# Designing an antibody against a pimeloyl-ACP methyl ester carboxylesterase

The target is a pimeloyl-ACP methyl ester carboxylesterase from Actinomycetes, possibly one domain of the full protein. The site combines helical surface with exposed loops, and the binder is an antibody Fv. All structures and binding effects described here are computed, and none has been measured.

Target sequence: MAGSNGCSTAALLASTAPDRVERLLLAWPATAGDPTMDALARRGLTDRGAPPRSVDALLSGATLRGLSDAEIARLSMPVGVLPALPANPVHQRRTVEALRDLLPHAIELPGCPEPPRRDFAPHLEIFVEAVAAFAA

Starting antibody: VH: EVQLVESGGGLVQPGGSLRLSCAASGFTFSTKRMHWVRQAPGKGLEWVASIIISVGITYYADSVKGRFTISADTSKNTAYLQMNSLRAEDTAVYYCARLDTTTTGGPPENYWGQGTLVTVSS VL: DIQMTQSPSSLSASVGDRVTITCRASQSDGFYLAWYQQKPGKAPKLLIYSTSNLQSGVPSRFSGSRSGTDFTLTISSLQPEDFATYYCQQIDGHTYTFGEGTKVEIK

Here is the predicted structure of the unmutated complex.
């Protein structure tokens, strides 16, 4: 399981070494391909001294950062997607919808706020049950 | 309202070719997936091919791989199945379909056309 | 590829009977198991997805369940409109597999 921008790292690992990944769970996937959000992320990375080519690579992708939609669509292992609820500018509903459109076998799990947000606590039991059911 | 309308079926000789069309409406075609499923007379359902339209990625059943090609034209909201080197066992009703069968937070998008008959016979 | 064995291939039943149809899959991932109904001359209709969830508009007399690699479609009280052929279907990545079908006929 990977969360937010970690979804890109997990999906890239699954794409490049599929034999190493039995199941892929993408929790609260961080939205790529939003010009406003991408500009903010670029500014933050540039301010931290990241080289322009590294920033370009990190912010690439229309759905998940750092992957093409074609790379996502070729994933064949079971995939779970857990949306942010409520949706927010960093974790938009459109990213979840795009993942479902690219992956016929993607399972949408019950959404919740991303921890450690304080409104997560009422969702803990449902979250654990859903993750456990997907992992089994 | 989602509608899928197949056309292009008919009688063809073994070794021949035929192209089926699936005119689609009622959903955003360019971001979705389309499938072909066939059913030989008196037999069960067999999945044939899929296309992920936004990226042009295709998948095929082993029984048709190398002979059939699925494609889509987003300007016409139409999917196609090009069938080459046809054999008698390809005789079937061919359906185009949307085959979402996994939970998505609402009812799955599962829609079928009426089917078009392909007969491969000498 | 997932191998699926659907049984029985046919059955005869009367209105009001409880009908059970079984699909054994080589993998036991219930997220990807669905059931379809098909009447002669018509396209298939989705009844159940993810093992046990009813599609919108499907009567509650239809239910799905799982025990290990055995998946079951149950019709609790058969109605005249339920005489049809039933198929299970599973997804393995981008590959789709249908069961051989079960024809439910009037006794």
């Amino acid at each position: 399981m990977a969360g937010s921008n970690g979804c890109s790292t997990a999906a890239l690992l699954a794409s490049t070494a599929p034999d190493r990944v039995e199941r892929l769970l993408l929790a609260w996937p961080a939205t790529a391909g939003d010009p406003t959000m991408d500009a903010l992320a670029r500014r933050g990375l540039t301010d931290r001294g990241a080289p322009p080519r590294s920033v370009d690579a990190l912010l690439s992708g229309a759905t998940l950062r750092g992957l093409s939609d074609a790379e996502i669509a070729r994933l064949s292992m079971p995939v779970g997607v857990l949306p942010a609820l409520p949706a927010n500018p960093v974790h938009q509903r459109r990213t979840v919808e795009a993942l479902r459109d690219l992956l016929p076998h993607a399972i949408e799990l019950p959404g919740c706020p991303e921890p450690p947000r304080r409104d997560f606590a009422p969702h803990l039991e449902i979250f654990v049950e859903a993750v456990a059911a997907f992992a089994a | 309202e989602v509608q899928l309308v197949e056309s292009g079926g008919g009688l063809v000789q073994p070794g021949g070719s035929l192209r089926l069309s699936c005119a689609a409406s009622g959903f955003t075609f360019s971001t979705k997936r389309m499938h072909w499923v066939r059913q030989a007379p008196g037999k069960g359902l067999e999945w044939v091919a899929s296309i992920i339209i936004s990226v042009g990625i295709t998948y095929y059943a082993d029984s048709v791989k190398g002979r059939f090609t699925i494609s889509a034209d987003t300007s016409k909201n139409t999917a196609y199945l090009q069938m080459n080197s046809l054999r008698a066992e390809d005789t079937a009703v061919y359906y185009c379909a949307r085959l979402d069968t996994t939970t998505t937070g609402g009812p799955p998008e599962n829609y079928w056309g009426q089917g078009t008959l392909v007969t491969v016979s000498s | 590829d997932i191998q699926m064995t659907q049984s029985p291939s046919s059955l005869s039943a009367s209105v009001g009977d409880r009908v059970t149809i079984t699909c054994r899959a080589s993998q036991s991932d219930g997220f990807y198991l669905a059931w379809y109904q098909q009447k002669p001359g018509k396209a298939p209709k989705l009844l159940i997805y993810s093992t046990s969830n009813l599609q919108s508009g499907v009567p509650s007399r239809f239910s799905g369940s799982r025990s290990g690699t055995d998946f079951t479609l149950t019709i609790s009280s058969l109605q005249p409109e339920d005489f049809a052929t039933y198929y299970c279907q599973q997804i393995d990545g981008h590959t789709y597999t249908f069961g051989e079908g079960t024809k439910v006929e009037i006794k």

Numbering runs sequentially along each chain, not by an antibody scheme. Each design is built on and compared with the template, the best design so far.

## The loop around target Pro104 and His105

What does heavy-chain Arg33→Gln with light-chain Phe31→Lys/Gly93→Ser do? Arg33 hydrogen-bonds to the backbone of target Arg100 and Asp101, Phe31 rests on target Ile107, Ala133 and Phe134, and Gly93 bonds through its backbone to target His105.

Result: The design comes out behind in the prediction. Ser93 bonds to target Ser76, but Gln33 only packs on target Pro104, and Lys31 finds no steady partner. The lost bonds and hydrophobic cover probably outweigh the gain.

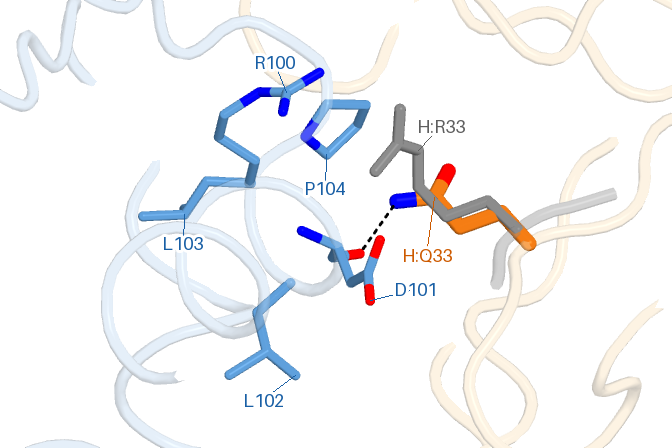
Heavy-chain Arg33→Gln near target Arg100, Asp101 and Pro104, with the old side chain gray, the new one orange and target residues blue. In every panel, a dashed line is a polar contact in that particular model; the text goes by what most predictions agree on, which may be fewer bonds.

How does light-chain Ile91→Thr/Tyr96→Arg fare? Both original residues graze target Pro104, and Ile91 also brushes His105.

Result: It underperforms badly in silico, with no reliable binding position. Such light contacts explain little, though polar replacements may suit the proline ring poorly.

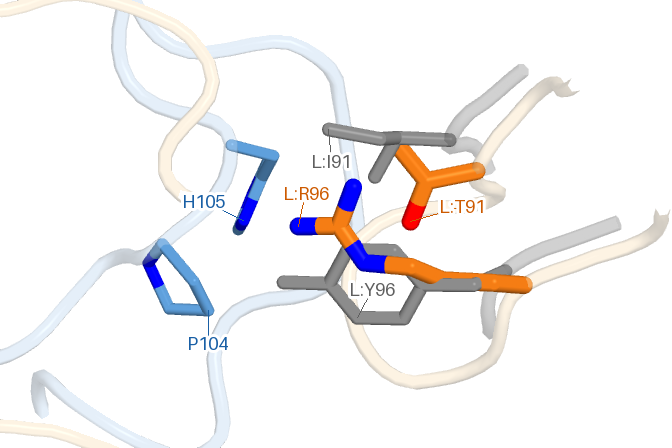
Light-chain Ile91→Thr/Tyr96→Arg beside target Pro104 and His105.

What about light-chain Asp29→Ile/Gly93→Ser/His94→Tyr? Asp29 forms a salt bridge with target Arg23, and Gly93 bonds to target His105. His94 hydrogen-bonds to the backbone of target Ala73 and Leu75 while packing on Ser76, Pro104 and His105.

Result: The prediction puts it far behind, and the complex is uncertain. His94 is a plausible cause, since it bridges two target segments, but the mutations cannot be separated.

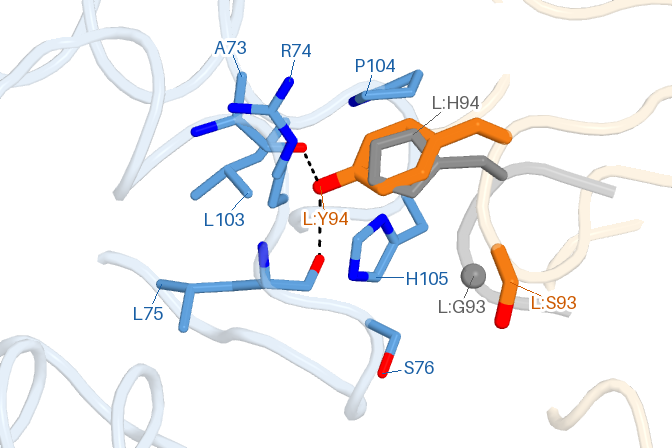
Light-chain Gly93→Ser/His94→Tyr near target Ala73, Leu75, Ser76 and His105.

Can heavy-chain Arg33→Gln/Thr102→Leu improve the fit? Arg33 bonds to the backbone of target Arg100 and Asp101, and Thr102 to that of target Ala106.

Result: This pair underperforms in silico. The antibody binds in a different position, with Leu102 on target Leu85 and His123 and Gln33 lacking steady contact. The original backbone bonds may help set its orientation.

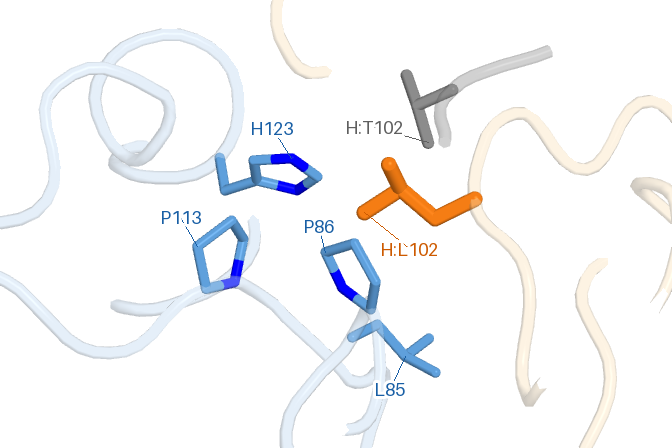
Heavy-chain Thr102→Leu near target Leu85 and His123, with the old binder laid onto the new pose.

What follows from light-chain Tyr32→Leu/Gly93→Tyr? Tyr32 packs on target Pro78, His105 and Ile107, and both original residues hydrogen-bond to His105.

Result: The design falls behind in the prediction. Tyr93 keeps its backbone bond and packs on target Ser76 and His105, but Leu32 retains only target Ile107. Losing Tyr32's broad ring and hydroxyl may be the greater effect.

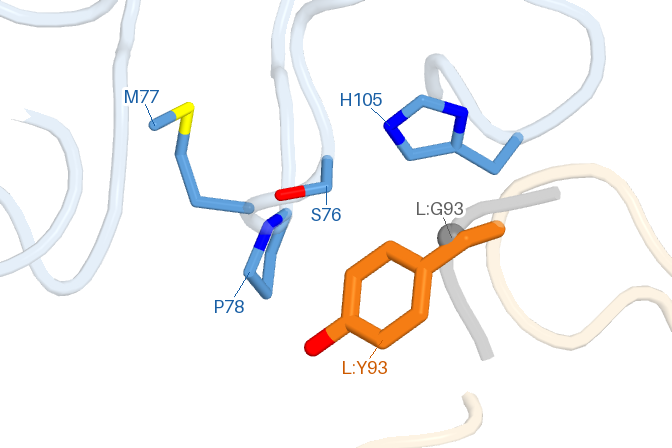
Light-chain Gly93→Tyr near target Ser76 and His105.

## The two CDR3 loops

How does heavy-chain Thr103→Asn combine with light-chain His94→Thr? Thr103 only skims target Ile107 and Glu108, while His94 bonds to target Ala73 and Leu75.

Result: It comes out far behind in the prediction, without a dependable placement. Threonine is polar, but probably too short to span histidine's partners.

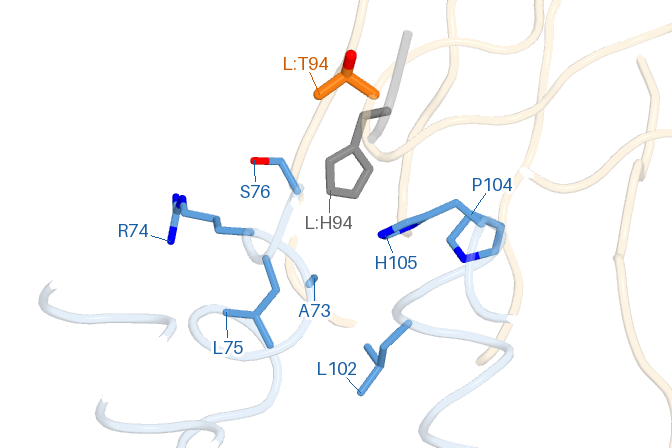
Light-chain His94→Thr near target Ala73, Leu75 and His105.

What happens with heavy-chain Thr103→Lys and light-chain Asp92→Ser/Gly93→Ser? Thr103 skims target Ile107 and Glu108, Asp92 has no steady partner, and Gly93 bonds to target His105.

Result: The design outperforms in silico and becomes the template. Ser93 packs on target Ser76 and bonds to its backbone, while Lys103 and Ser92 make only glancing contact. Heavy-chain Thr102 and Thr104 gain bonds to target Arg100 and Arg93 respectively, although heavy-chain Lys32 loses its salt bridge to target Asp101. The new bonds may explain the gain, but no single mutation can claim it.

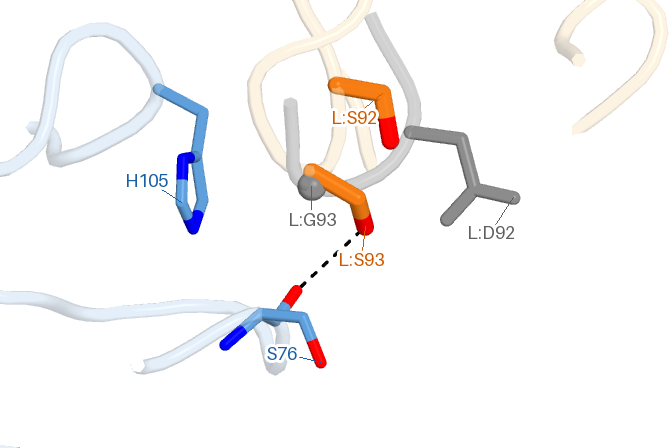
Light-chain Asp92→Ser/Gly93→Ser beside target Ser76 and His105.

Where does heavy-chain Ser54→Gly/Thr104→Leu with light-chain Ser93→His lead? Ser54 grazes target Leu102, Thr104 bonds to target Arg93, Arg100 and Glu108, and Ser93 bonds to target Ser76.

Result: It underperforms by a wide margin in silico, and no convincing complex emerges. Removing hydroxyls that serve polar partners is a likely reason.

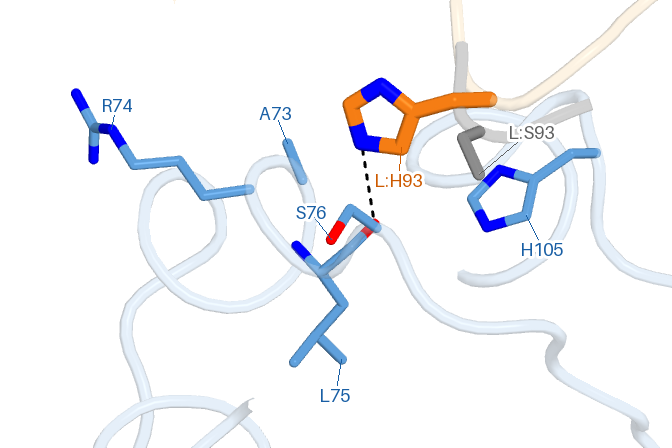
Light-chain Ser93→His near target Ser76 and His105.

## The CDR-L1 patch and the helix facing CDR-H2

Does light-chain Phe31→Leu/His94→Leu suit the site? Phe31 covers target Ile107 and Phe134. His94 bonds to target Ala73, Leu75 and His105 and packs along Leu103 to His105.

Result: The pair lands far behind in the prediction, with no settled binding position. Leucine's side chain cannot hydrogen-bond, which probably matters most at position 94.

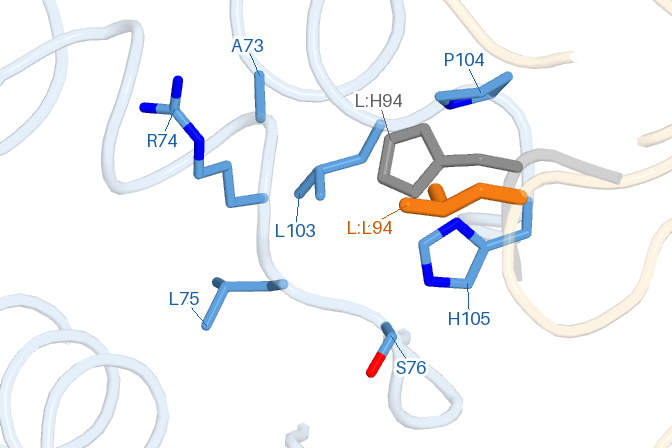
Light-chain His94→Leu near target Ala73, Leu75 and Pro104.

What comes of heavy-chain Tyr59→Phe with light-chain Asp29→Tyr? Tyr59 bonds to the backbone of target Ala73, while Asp29 now only brushes target Arg23 and Pro78.

Result: This design comes out ahead in the prediction, and both mutations enter the template. Phe59 gives up the bond, but Tyr29 settles on target Ile107, Ala133 and Phe134. An aromatic ring suits that hydrophobic patch better than a carboxylate and plausibly contributes, though it is not tested alone. Heavy-chain Lys103 and Thr104 also gain backbone bonds to target Arg100 and Arg93 respectively, as other bonds to those arginines disappear.

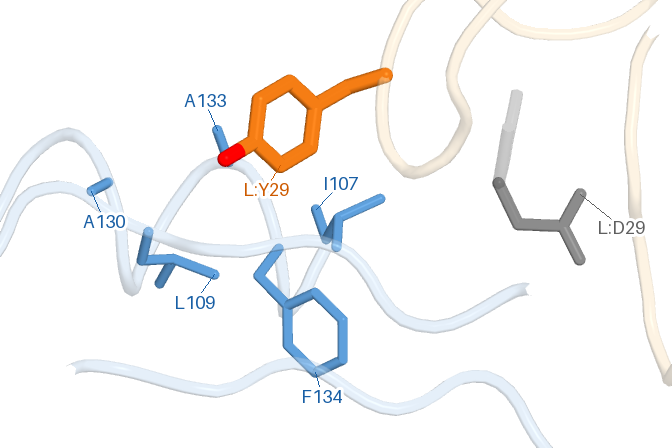
Light-chain Asp29→Tyr near target Ile107, Ala133 and Phe134, with the old binder laid onto the new pose.

How about heavy-chain Val55→Phe with light-chain His94→Tyr? Val55 lies against target Asp69 and Ala70, and His94 bridges target Ala73 and Leu75 to His105.

Result: It underperforms heavily in silico, and its placement is unreliable. Either larger ring could crowd the interface, and tyrosine's hydroxyl may sit too far out to reproduce histidine's bonds.

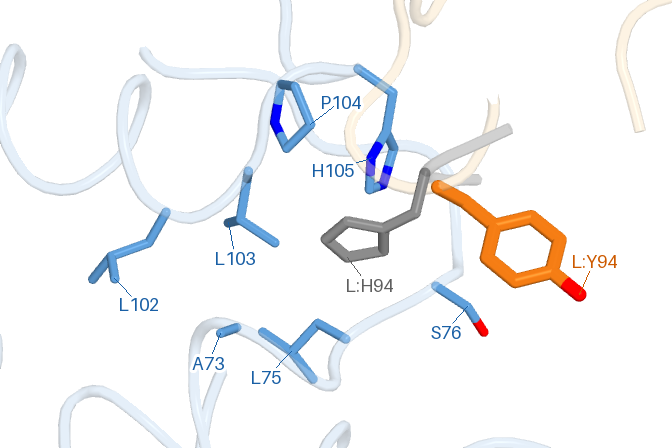
Light-chain His94→Tyr near target Ala73, Leu75 and His105, with the variant laid onto the earlier design's pose.

## The center of the site and target Arg93 and Arg100

What is the effect of heavy-chain Arg33→Trp with light-chain Ile91→Pro/Tyr96→His? All three original residues pack on target Pro104. Arg33 also bonds to target Asp101, and Ile91 contacts target His105.

Result: The prediction leaves it far behind. Trp33 keeps the packing and bonds to target Arg100, but Pro91 and His96 lose Pro104. The antibody shifts, and heavy-chain residues 102 to 104 lose bonds to target Arg93 and Arg100. A new salt bridge from heavy-chain Asp100 to target Arg100 apparently cannot compensate.

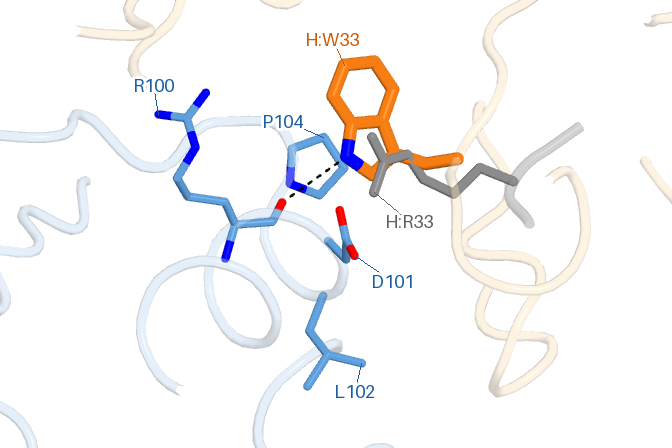
Heavy-chain Arg33→Trp near target Arg100, Asp101 and Pro104.

What do heavy-chain Thr102→Trp and light-chain Ile91→Trp bring? Thr102 hydrogen-bonds to target Arg100, and Ile91 packs on target Pro104 and His105.

Result: Together they underperform sharply in silico. Trp102 packs on Arg100 and Trp91 bonds to Pro104's backbone, but heavy-chain Lys103 and Thr104 lose their backbone bonds. The added bulk may displace CDR-H3.

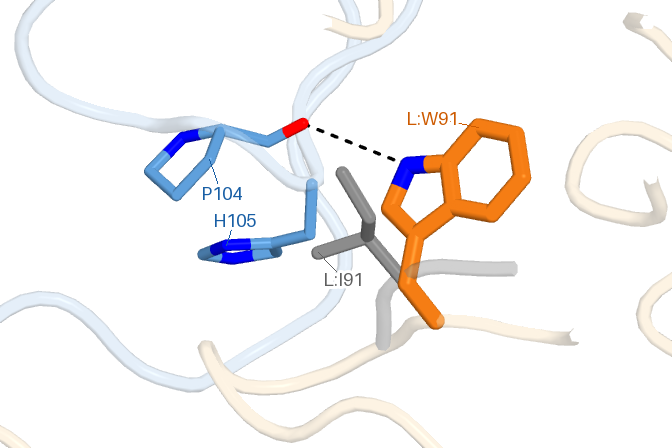
Light-chain Ile91→Trp beside target Pro104 and His105.

How does heavy-chain Gly105→Leu with light-chain Ser92→Pro compare? Gly105 is just within reach of target Glu97, and Ser92 of target His105.

Result: It comes out behind in the prediction. Leu105 packs on target Arg93 and heavy-chain Thr102 gains a backbone bond, but neighboring Lys103 and Thr104 lose theirs. Pro92 adds little contact. Glycine's flexibility may help shape CDR-H3.

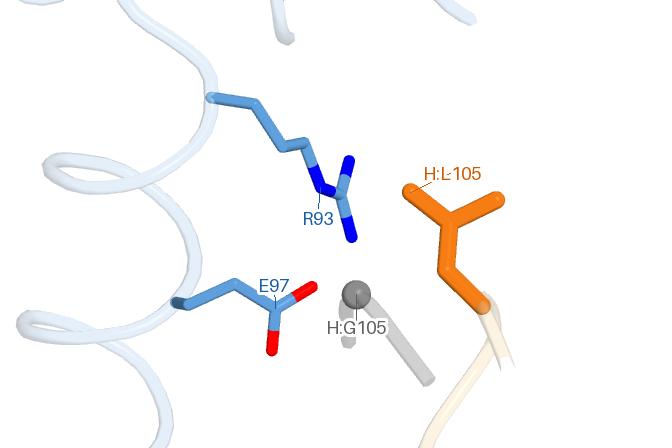
Heavy-chain Gly105→Leu near target Arg93 and Glu97, with the old binder laid onto the new pose.

## CDR-H2, the light-chain loops and CDR-H3

What does heavy-chain Val55→Pro with light-chain His94→Phe change? Val55 packs on target Asp69 and Ala70, while His94 bonds to the backbone of target Ala73 and Leu75.

Result: The design trails far behind in the prediction, with no trustworthy complex. Phenylalanine offers a ring without histidine's bonding nitrogens, and proline may also distort CDR-H2.

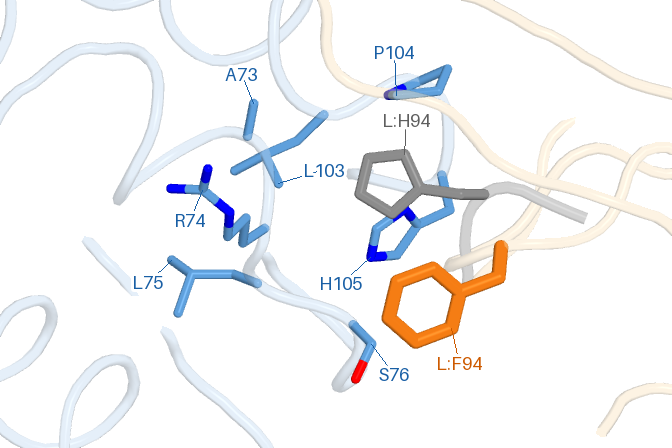
Light-chain His94→Phe near target Ala73, Leu75 and His105, with the variant laid onto the earlier design's pose.

How does light-chain Tyr29→Ala/Tyr32→Phe/Ser92→Leu perform? Tyr29 covers target Ile107, Ala133 and Phe134. Tyr32 packs on Ile107 and bonds to the backbone of target Glu108, while Ser92 grazes target His105.

Result: It underperforms greatly in silico, leaving the binding position unresolved. Removing Tyr29's ring and Tyr32's hydroxyl together probably undermines CDR-L1's modelled grip.

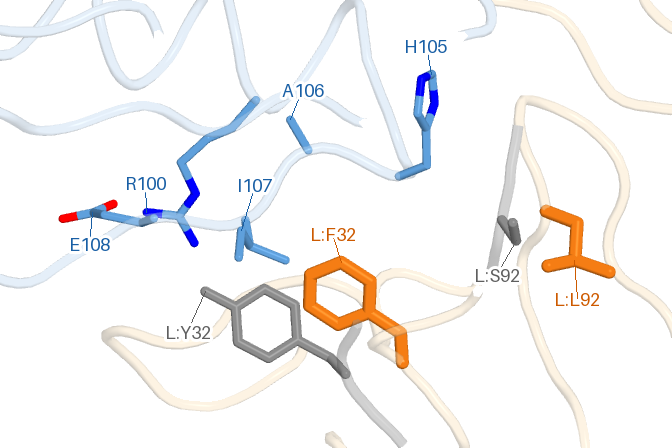
Light-chain Tyr32→Phe/Ser92→Leu near target His105, Ile107 and Glu108.

What about heavy-chain Phe59→Leu/Gly105→Thr with light-chain Ser92→Gln? The original residues lightly touch target Ala73, Glu97 and His105, respectively.

Result: The prediction places it behind the template. Thr105 bonds to target Glu97, Leu59 has no steady contact, and Gln92 remains peripheral. As with leucine at position 105, heavy-chain Thr102 gains a backbone bond while Lys103 and Thr104 lose theirs, again suggesting a role for glycine.

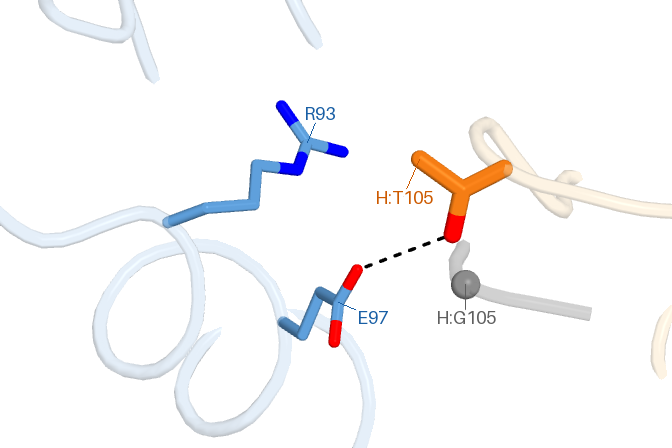
Heavy-chain Gly105→Thr beside target Arg93 and Glu97.

## What the target wants

The best design carries heavy-chain Tyr59→Phe/Thr103→Lys and light-chain Asp29→Tyr/Asp92→Ser/Gly93→Ser. It outperforms the starting antibody in silico, with a confidently predicted interface.

Its sequence: VH: EVQLVESGGGLVQPGGSLRLSCAASGFTFSTKRMHWVRQAPGKGLEWVASIIISVGITFYADSVKGRFTISADTSKNTAYLQMNSLRAEDTAVYYCARLDTTKTGGPPENYWGQGTLVTVSS VL: DIQMTQSPSSLSASVGDRVTITCRASQSYGFYLAWYQQKPGKAPKLLIYSTSNLQSGVPSRFSGSRSGTDFTLTISSLQPEDFATYYCQQISSHTYTFGEGTKVEIK

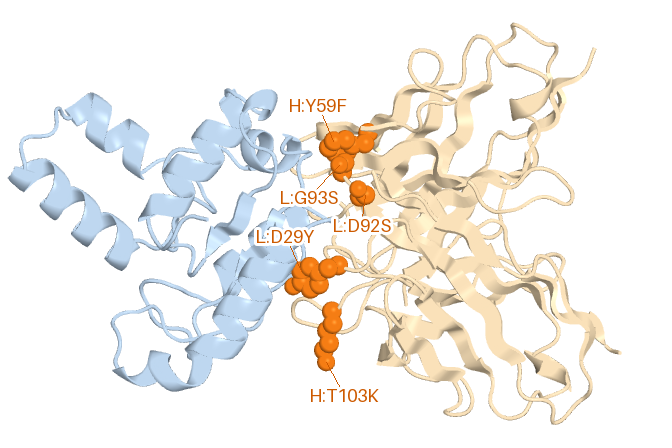
The whole final complex, with the target pale blue, the binder pale orange and side chains that differ from the start as orange spheres.

The predictions favor hydrogen bonds to the target's exposed backbone. Light-chain His94 reaches target Ala73 and Leu75, and every design replacing it loses a reliable placement, although each carries other mutations too. Small, polar light-chain Ser93 serves target Ser76, and heavy-chain Arg33 serves target Asp101.

They also favor hydrophobic cover nearby. Light-chain Tyr29 lies on target Ile107, Ala133 and Phe134, with Tyr32 adding packing and a bond to target Glu108. Light-chain Ile91 and Tyr96 meet target Pro104, while aliphatic heavy-chain Ile52, Val55 and Ile57 cover target Leu102 and the helix around Ala70.

At target Arg93 and Arg100, the favored arrangement is polar heavy-chain Thr102, Lys103 and Thr104, followed by flexible Gly105. The predictions argue against bulky hydrophobic replacements in that loop, replacing light-chain His94 or Ile91, and trading established backbone bonds for an extra side-chain contact.